# Fitting an antibody Fv to a greasy patch with polar edges on a *Pyrobaculum aerophilum* nucleotidyltransferase-domain protein

The chemical problem here is a mixed surface. Much of the site is leucine, isoleucine, valine and alanine, which reward close, dry packing. Around that greasy ground sit an asparagine, a glutamine, an arginine and a lysine, plus stretches of backbone that can hydrogen bond. A binder has to bury the first kind of surface without stranding the second.

The target is the polymerase beta nucleotidyltransferase domain-containing protein from *Pyrobaculum aerophilum*. The binder is an antibody Fv, with heavy chain HC and light chain LC. Every structure and every binding outcome below is computed; nothing here was measured in a lab.

Target sequence: MSLVEKLRQVDWGAVGARLVILHGSALWKASPRDIDLVIYTDRDVEEVMLNAMEAVENVAGLPADVYAFGDVNEINCVLFLQAVANGVLIYNDLKGREVLIRAINVCNDYIIMREKVEFTKKFIKGVLRRVTQ

Starting Fv, HC then LC: VH: EVQLQESGPSLVKPSQTLSLTCSVTGDSISLDQWSWIRKFPGNKLEYMGYIVFFGFTFYHPSLKSRISITRDTSKNQHYLQLSSVTTEDTATYYCANNFGDYWGEGTLVTVSA VL: DIVLTQSPATLSVTPGDSVSLSCRASQSVGNFLHWYQQKSHESPRLLIKYTSYRASGIPSRFSGSGSGTDFTLSINSVETEDFGMYFCQQNYGLIYTFGGGTKLEIK

The predicted pose of the binder on its target:
Amino acid sequence: MSLVEKLRQVDWGAVGARLVILHGSALWKASPRDIDLVIYTDRDVEEVMLNAMEAVENVAGLPADVYAFGDVNEINCVLFLQAVANGVLIYNDLKGREVLIRAINVCNDYIIMREKVEFTKKFIKGVLRRVTQ
Amino acid sequence: EVQLQESGPSLVKPSQTLSLTCSVTGDSISLDQWSWIRKFPGNKLEYMGYIVFFGFTFYHPSLKSRISITRDTSKNQHYLQLSSVTTEDTATYYCANNFGDYWGEGTLVTVSA
Amino acid sequence: DIVLTQSPATLSVTPGDSVSLSCRASQSVGNFLHWYQQKSHESPRLLIKYTSYRASGIPSRFSGSGSGTDFTLSINSVETEDFGMYFCQQNYGLIYTFGGGTKLEIK
Repeated sequence: MSLVEKLRQVDWGAVGARLVILHGSALWKASPRDIDLVIYTDRDVEEVMLNAMEAVENVAGLPADVYAFGDVNEINCVLFLQAVANGVLIYNDLKGREVLIRAINVCNDYIIMREKVEFTKKFIKGVLRRVTQ
Repeated sequence: EVQLQESGPSLVKPSQTLSLTCSVTGDSISLDQWSWIRKFPGNKLEYMGYIVFFGFTFYHPSLKSRISITRDTSKNQHYLQLSSVTTEDTATYYCANNFGDYWGEGTLVTVSA
Repeated sequence: DIVLTQSPATLSVTPGDSVSLSCRASQSVGNFLHWYQQKSHESPRLLIKYTSYRASGIPSRFSGSGSGTDFTLSINSVETEDFGMYFCQQNYGLIYTFGGGTKLEIK
């Protein structure tokens, strides 16, 4: 039974999760040391994180590294977008899907703004280098 | 083992819509994240775009008005449509998973009158 | 978009030489920088994922290093099957981009 199949057998609703995405090295390493998850919950984040870690250890025999969030505006966008683009969706309910959609949109805006800032910094550096040479 | 294969016309006239299919076999677990990449004459690669969970798509800005990536999970197929093609769209087109370890063989599409 | 600039454009070597290929990003991409090989008439082949991790089946003569904006692919003792195109690719942003490529050719 694959790791994905094992993780999908967990009752994520009972864990308190509304969205669960598997990501990280467990998807491509032969012998991963842990299982990386992104989880959305509207319950207590620390409680759900501990529940998820226990559930993962029970079904897969490996420790879990859980990133859990309850507020889209506090999300780690780089981590989240990597999970969306390269990860495996393990579980969602209707609210989890709505949050996924909103989180993608919030993080898309963040990444676009960051690119504009980095371009401006490099342009200024380039001008300064040419003037001081 | 996952296998990908592109199919579609090898010749398309300018102003038409290029339509390609990527068929996925060898994996009974559905993967939701698939990419389209093309290689131009002169050995330049362009990441055209990709599709993720629930049908969200992300496209190269230069293509955003002309490109559509869709899928039919019941058929294990992903589709590329590129409208209003010109000779500048002549390339070898690849489908791949987003992680990048599974690629189709590629299909050369020539845009010519 | 994040622009990846590869240098040199062409690298002419004799089998047995050791080489380094450069990829520079227009902004930091963390470790989200990957390397592909593409030989004539073949599909791209993933070599290095996340800066330094060799993909399955890739010989140990290939290695990657760097961080942020400056990345290097190293090939220790080039073999005849190594000649072809090498591309870096980033997936840090939502819009993925490739570098312009380095052609590794026999001298």

Residue numbers run sequentially along each chain as shown. In the starting model, HC F53, F54 and F56 lie across the target's nonpolar surface, LC Y50 and Y53 sit by target W28, and CDR-L3 lies near target L81 and Q82. Each candidate below is compared with the baseline, meaning the best design so far.

## The CDR-H2 phenylalanines and the CDR-L2 edge

The first candidate is HC F54E. F54 is in CDR-H2, where its ring packs against target L89, R97 and L100, so the change swaps a greasy aromatic for a negative charge. The sequence containing F54E is predicted to bind the target about as tightly as before, and the baseline stays put. E54 gives up L89 and L100 but forms a salt bridge with target R97. Elsewhere, HC Q33 picks up packing on N86 and HC F99 on L27. The likely reason for the draw is that opposite charges meeting at R97 make up for the lost nonpolar contact.

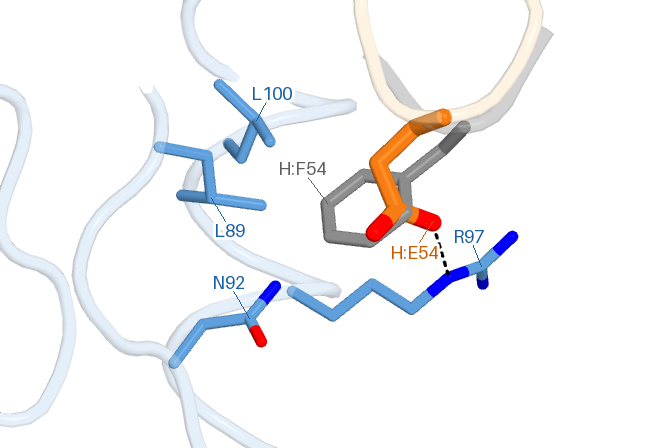
Close-up of HC F54E, with the old side chain in gray, the new one in orange and target residues L89, N92, R97 and L100 in blue. Throughout, dashed lines are the polar contacts of just the one model drawn; the description keeps to bonds found in a majority of the models.

Next door is HC F53Y, which adds a single hydroxyl to the ring. F53 is surrounded by nonpolar target residues: I21, V84, V88, L89 and L100. F53Y in the binder, when compared with the baseline, produces far looser predicted binding, so F53 is kept. The model no longer settles on a trustworthy placement for the complex, so there are no new contacts to read. My inference is that a polar hydroxyl is costly in surroundings this greasy.

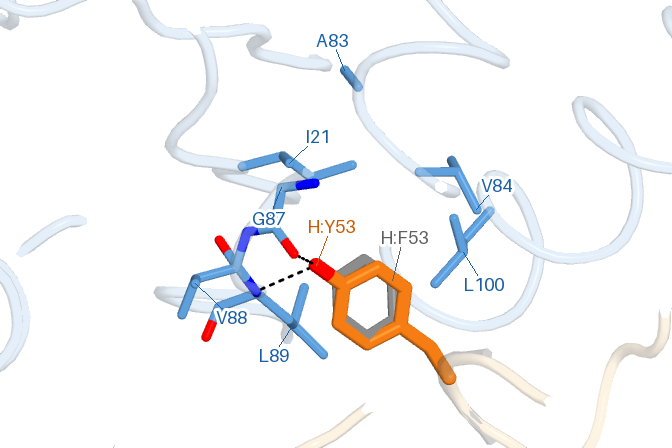
Close-up of HC F53Y with target residues I21, A83, V84, G87, V88, L89 and L100.

On the light chain, the candidate is LC Y53R in CDR-L2. Y53 packs on target W28 and K29, at the edge of the site. The Y53R variant should, by prediction, bind the target less tightly than the baseline, and the tyrosine stays. R53 still packs on W28 but loses its contact with K29. That fits simple electrostatics: arginine and lysine are both positive, and an aromatic ring sits beside a lysine more comfortably than another positive charge does.

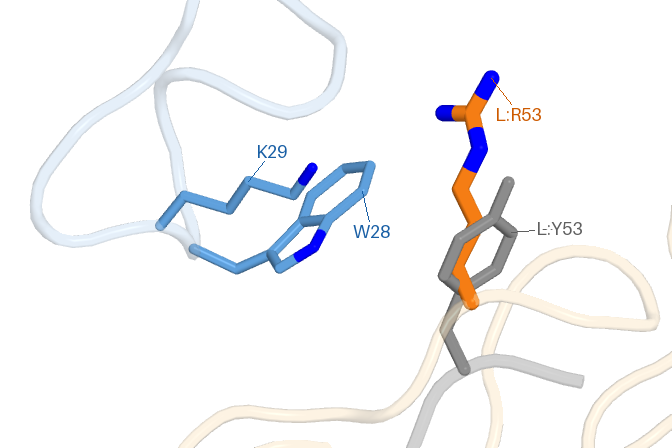
Close-up of LC Y53R with target residues W28 and K29.

Back in CDR-H2, HC F54W keeps position 54 aromatic but makes it larger. The baseline F54 is still the ring resting on target L89, R97 and L100. Following F54W, the binder–target complex shows badly impaired predicted binding, and the baseline is unchanged. As with F53Y, the model gives no placement firm enough to interpret. Since the smaller glutamate was tolerated here, the bulk of tryptophan is a plausible culprit, though no contacts are available to confirm it.

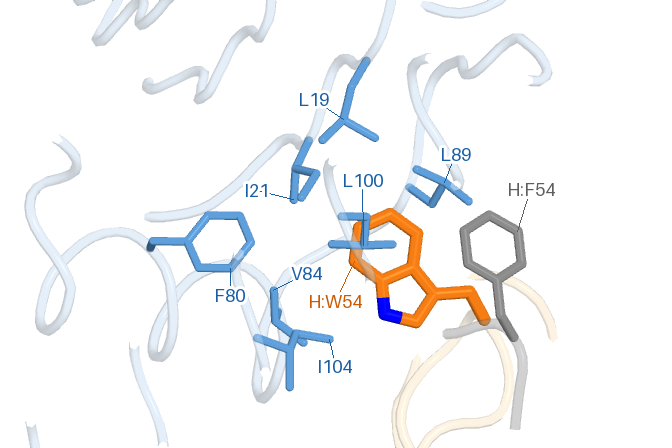
Close-up of HC F54W, laid onto the earlier design's pose, with target residues L19, I21, F80, V84, L89, L100 and I104.

## CDR-L3, with another look at CDR-H2

The next candidate is LC Y96R, in CDR-L3. Y96 makes only marginal contact with target A85 and N86, so a large side chain is doing little there. The binder with Y96R is predicted to outbind the baseline, and it becomes the new baseline. R96 hydrogen bonds to the backbone of A85 and to N86, while the whole pose shifts. LC N91 gains a backbone hydrogen bond to N86. There is a price on the heavy chain: Q33 loses its hydrogen bond to the V84 backbone and its packing on A85, and V52 loses its packing on V84. The likely gain is that a long, polar side chain can satisfy polar groups that tyrosine left largely unused.

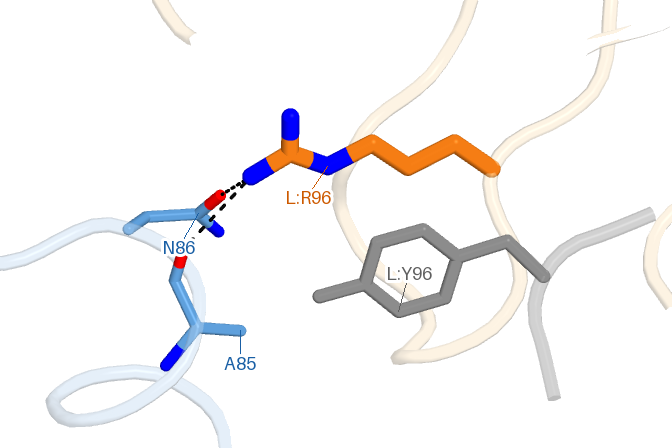
Close-up of LC Y96R with target residues A85 and N86.

With R96 in place, the next change is HC F56R. F56 closes the far end of the CDR-H2 patch, packing on target L100, I101 and I104. The sequence containing F56R is predicted to bind the target far more loosely, so F56 stays. No reliable pose comes out of the model. The probable problem is a positive charge placed against a leucine and two isoleucines, none of which can pair with it.

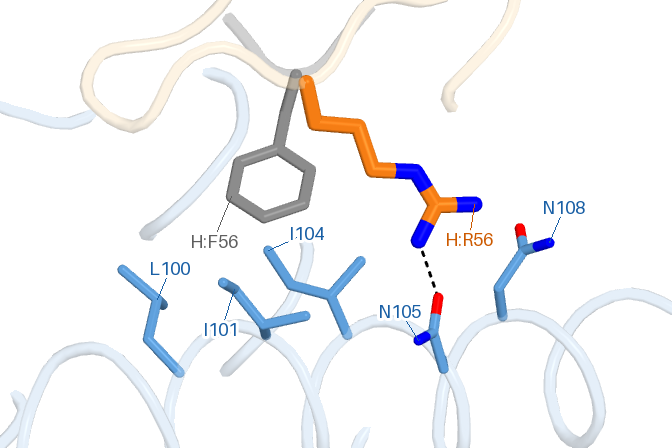
Close-up of HC F56R with target residues L100, I101, I104, N105 and N108.

LC G93S is a much smaller change in CDR-L3, adding a short hydroxyl-bearing side chain. G93 only grazes target Q82. G93S in the binder, when compared with the baseline, produces equivalent predicted binding, and the glycine is retained. S93 grazes Q82 just as the glycine did. A small side chain that makes no new contact has little to change, which probably explains the draw.

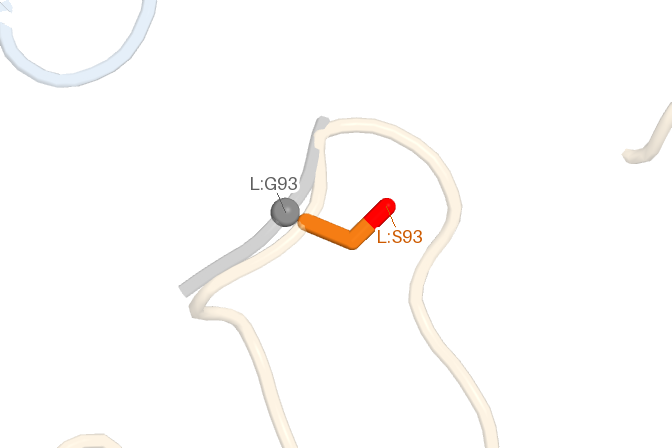
Close-up of LC G93S, where no target residue is close enough to be drawn.

## CDR-H1 and CDR-L1, around the rim

HC S30D introduces a negative charge in CDR-H1. S30 has no lasting contact with the target. The S30D variant should, by prediction, bind the target as well as the baseline, which is left as it was. D30 finds no stable partner either, although the pose shifts. With nothing for the charge to engage, a neutral result is reasonable.

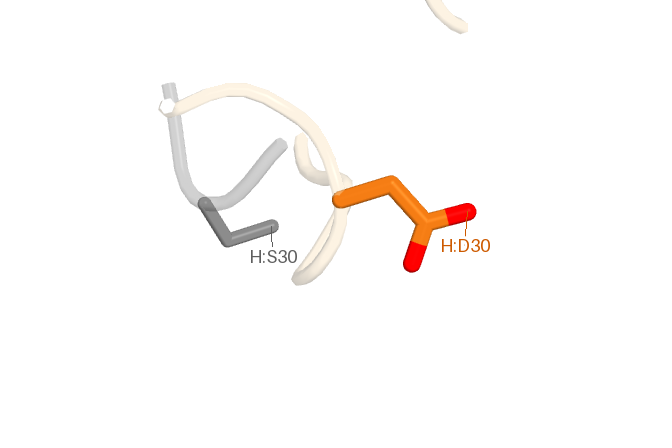
Close-up of HC S30D, with the old binder laid onto the new pose and no target residue close enough to be drawn.

LC F32Y adds a hydroxyl in CDR-L1. F32 sits lightly against target Q82 and N86 in the current baseline. Following F32Y, the binder–target complex shows essentially unchanged predicted binding, and F32 is kept. Y32 touches the same two residues just as lightly, again with some shift in pose. The same hydroxyl that accompanied a large predicted loss at HC 53 is harmless here, probably because the neighbors are polar and the contact is slight.

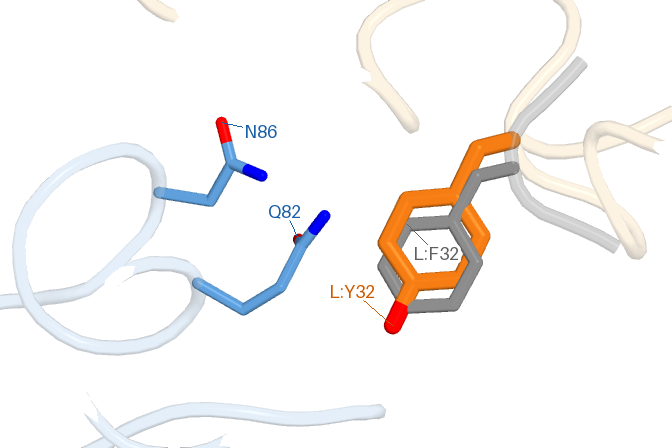
Close-up of LC F32Y with target residues Q82 and N86.

## Around target A85 and N86

HC Y50 is at the start of CDR-H2 and packs on target A85. The candidate HC Y50W replaces it with a larger aromatic. The binder with Y50W is predicted to underperform the baseline by a wide margin, so the tyrosine remains. Oddly, W50 keeps the packing on A85 and adds a hydrogen bond to that residue's backbone. The listed contacts therefore don't explain the loss; the greater bulk may carry a cost they don't show.

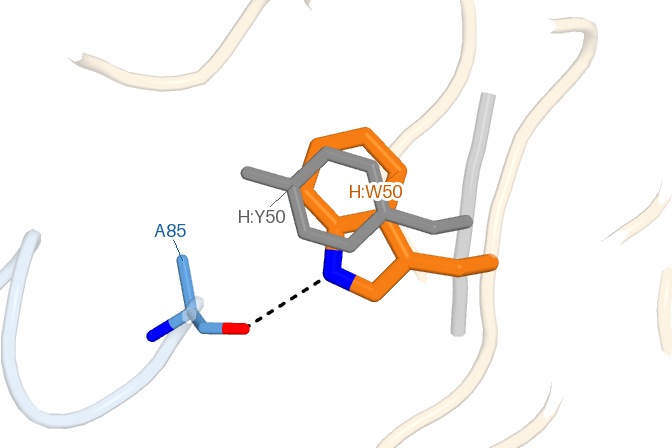
Close-up of HC Y50W with target residue A85.

HC Y50H tests a smaller, more polar ring at the same position, where the baseline tyrosine still packs on A85. The sequence containing Y50H is predicted to bind the target more loosely, though the drop is less severe than with tryptophan, and Y50 is kept again. H50 hydrogen bonds to the A85 backbone but no longer packs on that residue. HC Q33 gains a hydrogen bond to the same backbone and packing on N86. Lost ring packing may contribute here, but it can't account for Y50W, which kept its packing. The safer reading is that neither replacement matches tyrosine's combination of size and polarity.

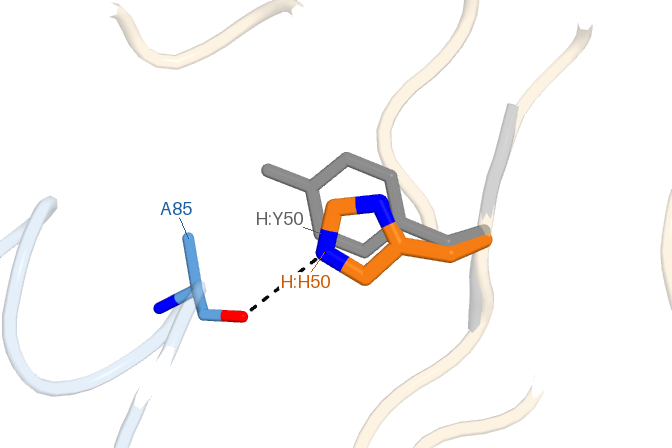
Close-up of HC Y50H with target residue A85.

LC N91H moves back to CDR-L3. N91 makes two hydrogen bonds to target N86, one from its own backbone and one from its side chain. N91H in the binder, when compared with the baseline, produces looser predicted binding, and the asparagine stays. H91 keeps the side-chain bond to N86, but its backbone bond now goes to Q82, and the pose shifts. Histidine is bulkier than asparagine, which may be what disturbs the paired arrangement on N86.

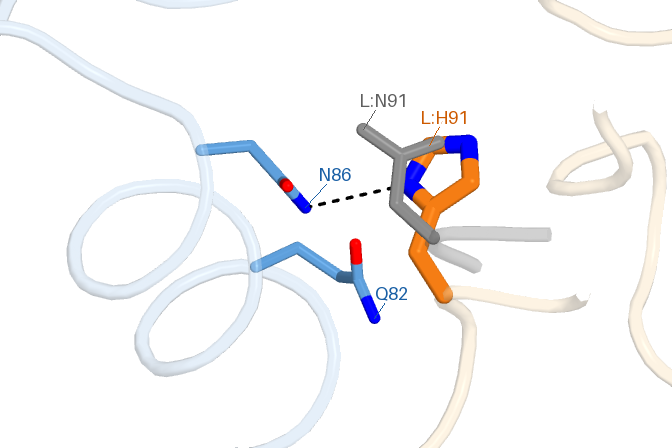
Close-up of LC N91H with target residues Q82 and N86.

## CDR-H1 behind the contact surface, and the end of CDR-H2

HC W34L is a change at a position with no steady target contact. W34 is in CDR-H1, and the candidate trades its large aromatic side chain for a smaller aliphatic one. The W34L variant should, by prediction, bind the target more tightly than the baseline, so it is carried forward together with LC R96. L34 doesn't make steady contact with the target either. Instead the pose shifts, and LC K49 gains a hydrogen bond to the backbone of target W28. Any benefit is therefore likely to be indirect, perhaps because the smaller side chain lets the binder resettle, but the contacts explain this only in part.

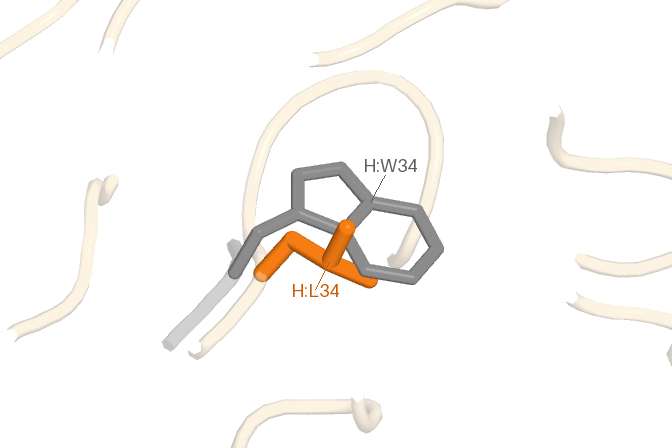
Close-up of HC W34L, where no target residue is close enough to be drawn.

HC F56L returns to the end of CDR-H2, where F56 packs on target L100, I101 and I104. Following F56L, the binder–target complex shows about the same predicted binding, and the phenylalanine is kept. L56 retains packing only on I104, while LC N91 gains packing on N86. Unlike arginine, leucine is still nonpolar, which probably explains why this position tolerates it despite the lost contacts.

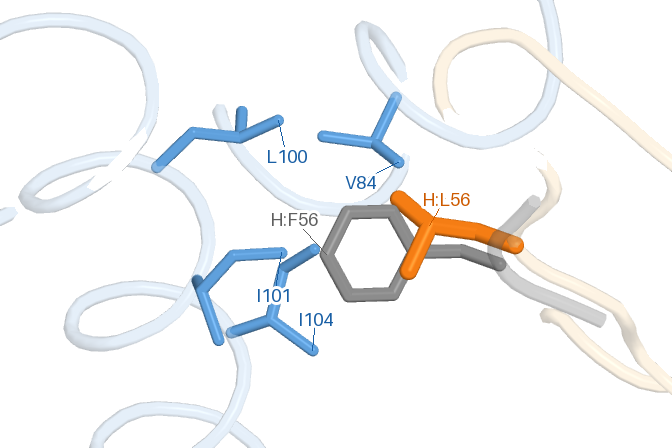
Close-up of HC F56L with target residues V84, L100, I101 and I104.

## The final design

The overall best is the starting Fv with LC Y96R and HC W34L. It is predicted to bind far better than the start, and its modelled interface carries moderate confidence.

Final Fv, HC then LC: VH: EVQLQESGPSLVKPSQTLSLTCSVTGDSISLDQLSWIRKFPGNKLEYMGYIVFFGFTFYHPSLKSRISITRDTSKNQHYLQLSSVTTEDTATYYCANNFGDYWGEGTLVTVSA VL: DIVLTQSPATLSVTPGDSVSLSCRASQSVGNFLHWYQQKSHESPRLLIKYTSYRASGIPSRFSGSGSGTDFTLSINSVETEDFGMYFCQQNYGLIRTFGGGTKLEIK

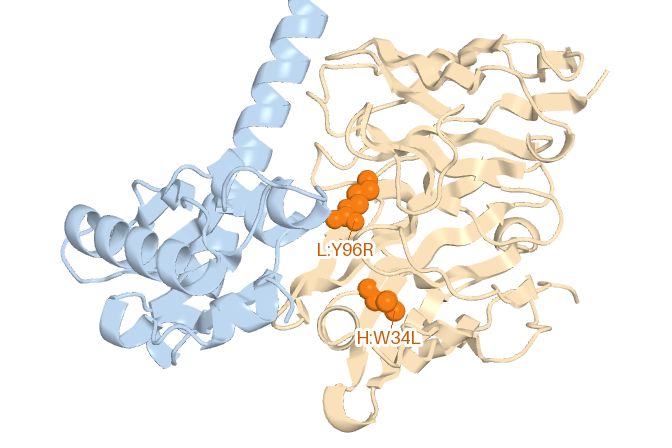
The whole final complex, with the target in pale blue, the binder in pale orange and the side chains that differ from the start as orange spheres.

## What this target wants from a binder

The predictions favor a nonpolar core from CDR-H2. HC 53 should stay phenylalanine against target I21, V84, V88, L89 and L100, since even one added hydroxyl is predicted to be very costly. HC 56 wants a nonpolar side chain facing L100, I101 and I104: phenylalanine or leucine will do, arginine won't. HC 54 is more flexible, because it can pack as phenylalanine or pair with R97 as glutamate, but tryptophan is disfavored.

Around A85 and N86, the predictions favor polar side chains that reach specific partners. Arginine at LC 96 and asparagine at LC 91 both do this. At HC 50, tyrosine is preferred to both tryptophan and histidine, and gaining a hydrogen bond to A85 rescued neither.

By W28 and K29, LC 53 favors tyrosine, and added positive charge beside the lysine is best avoided. LC K49 also reaches W28 in the final model, but no change at that position was tried.

Away from strong contacts, HC S30D, LC G93S and LC F32Y are all predicted to be neutral, so those positions offer freedom more than gain. HC 34 is the reminder that a residue with no steady target contact can still matter: leucine is favored over tryptophan there, for reasons the contacts only partly reveal.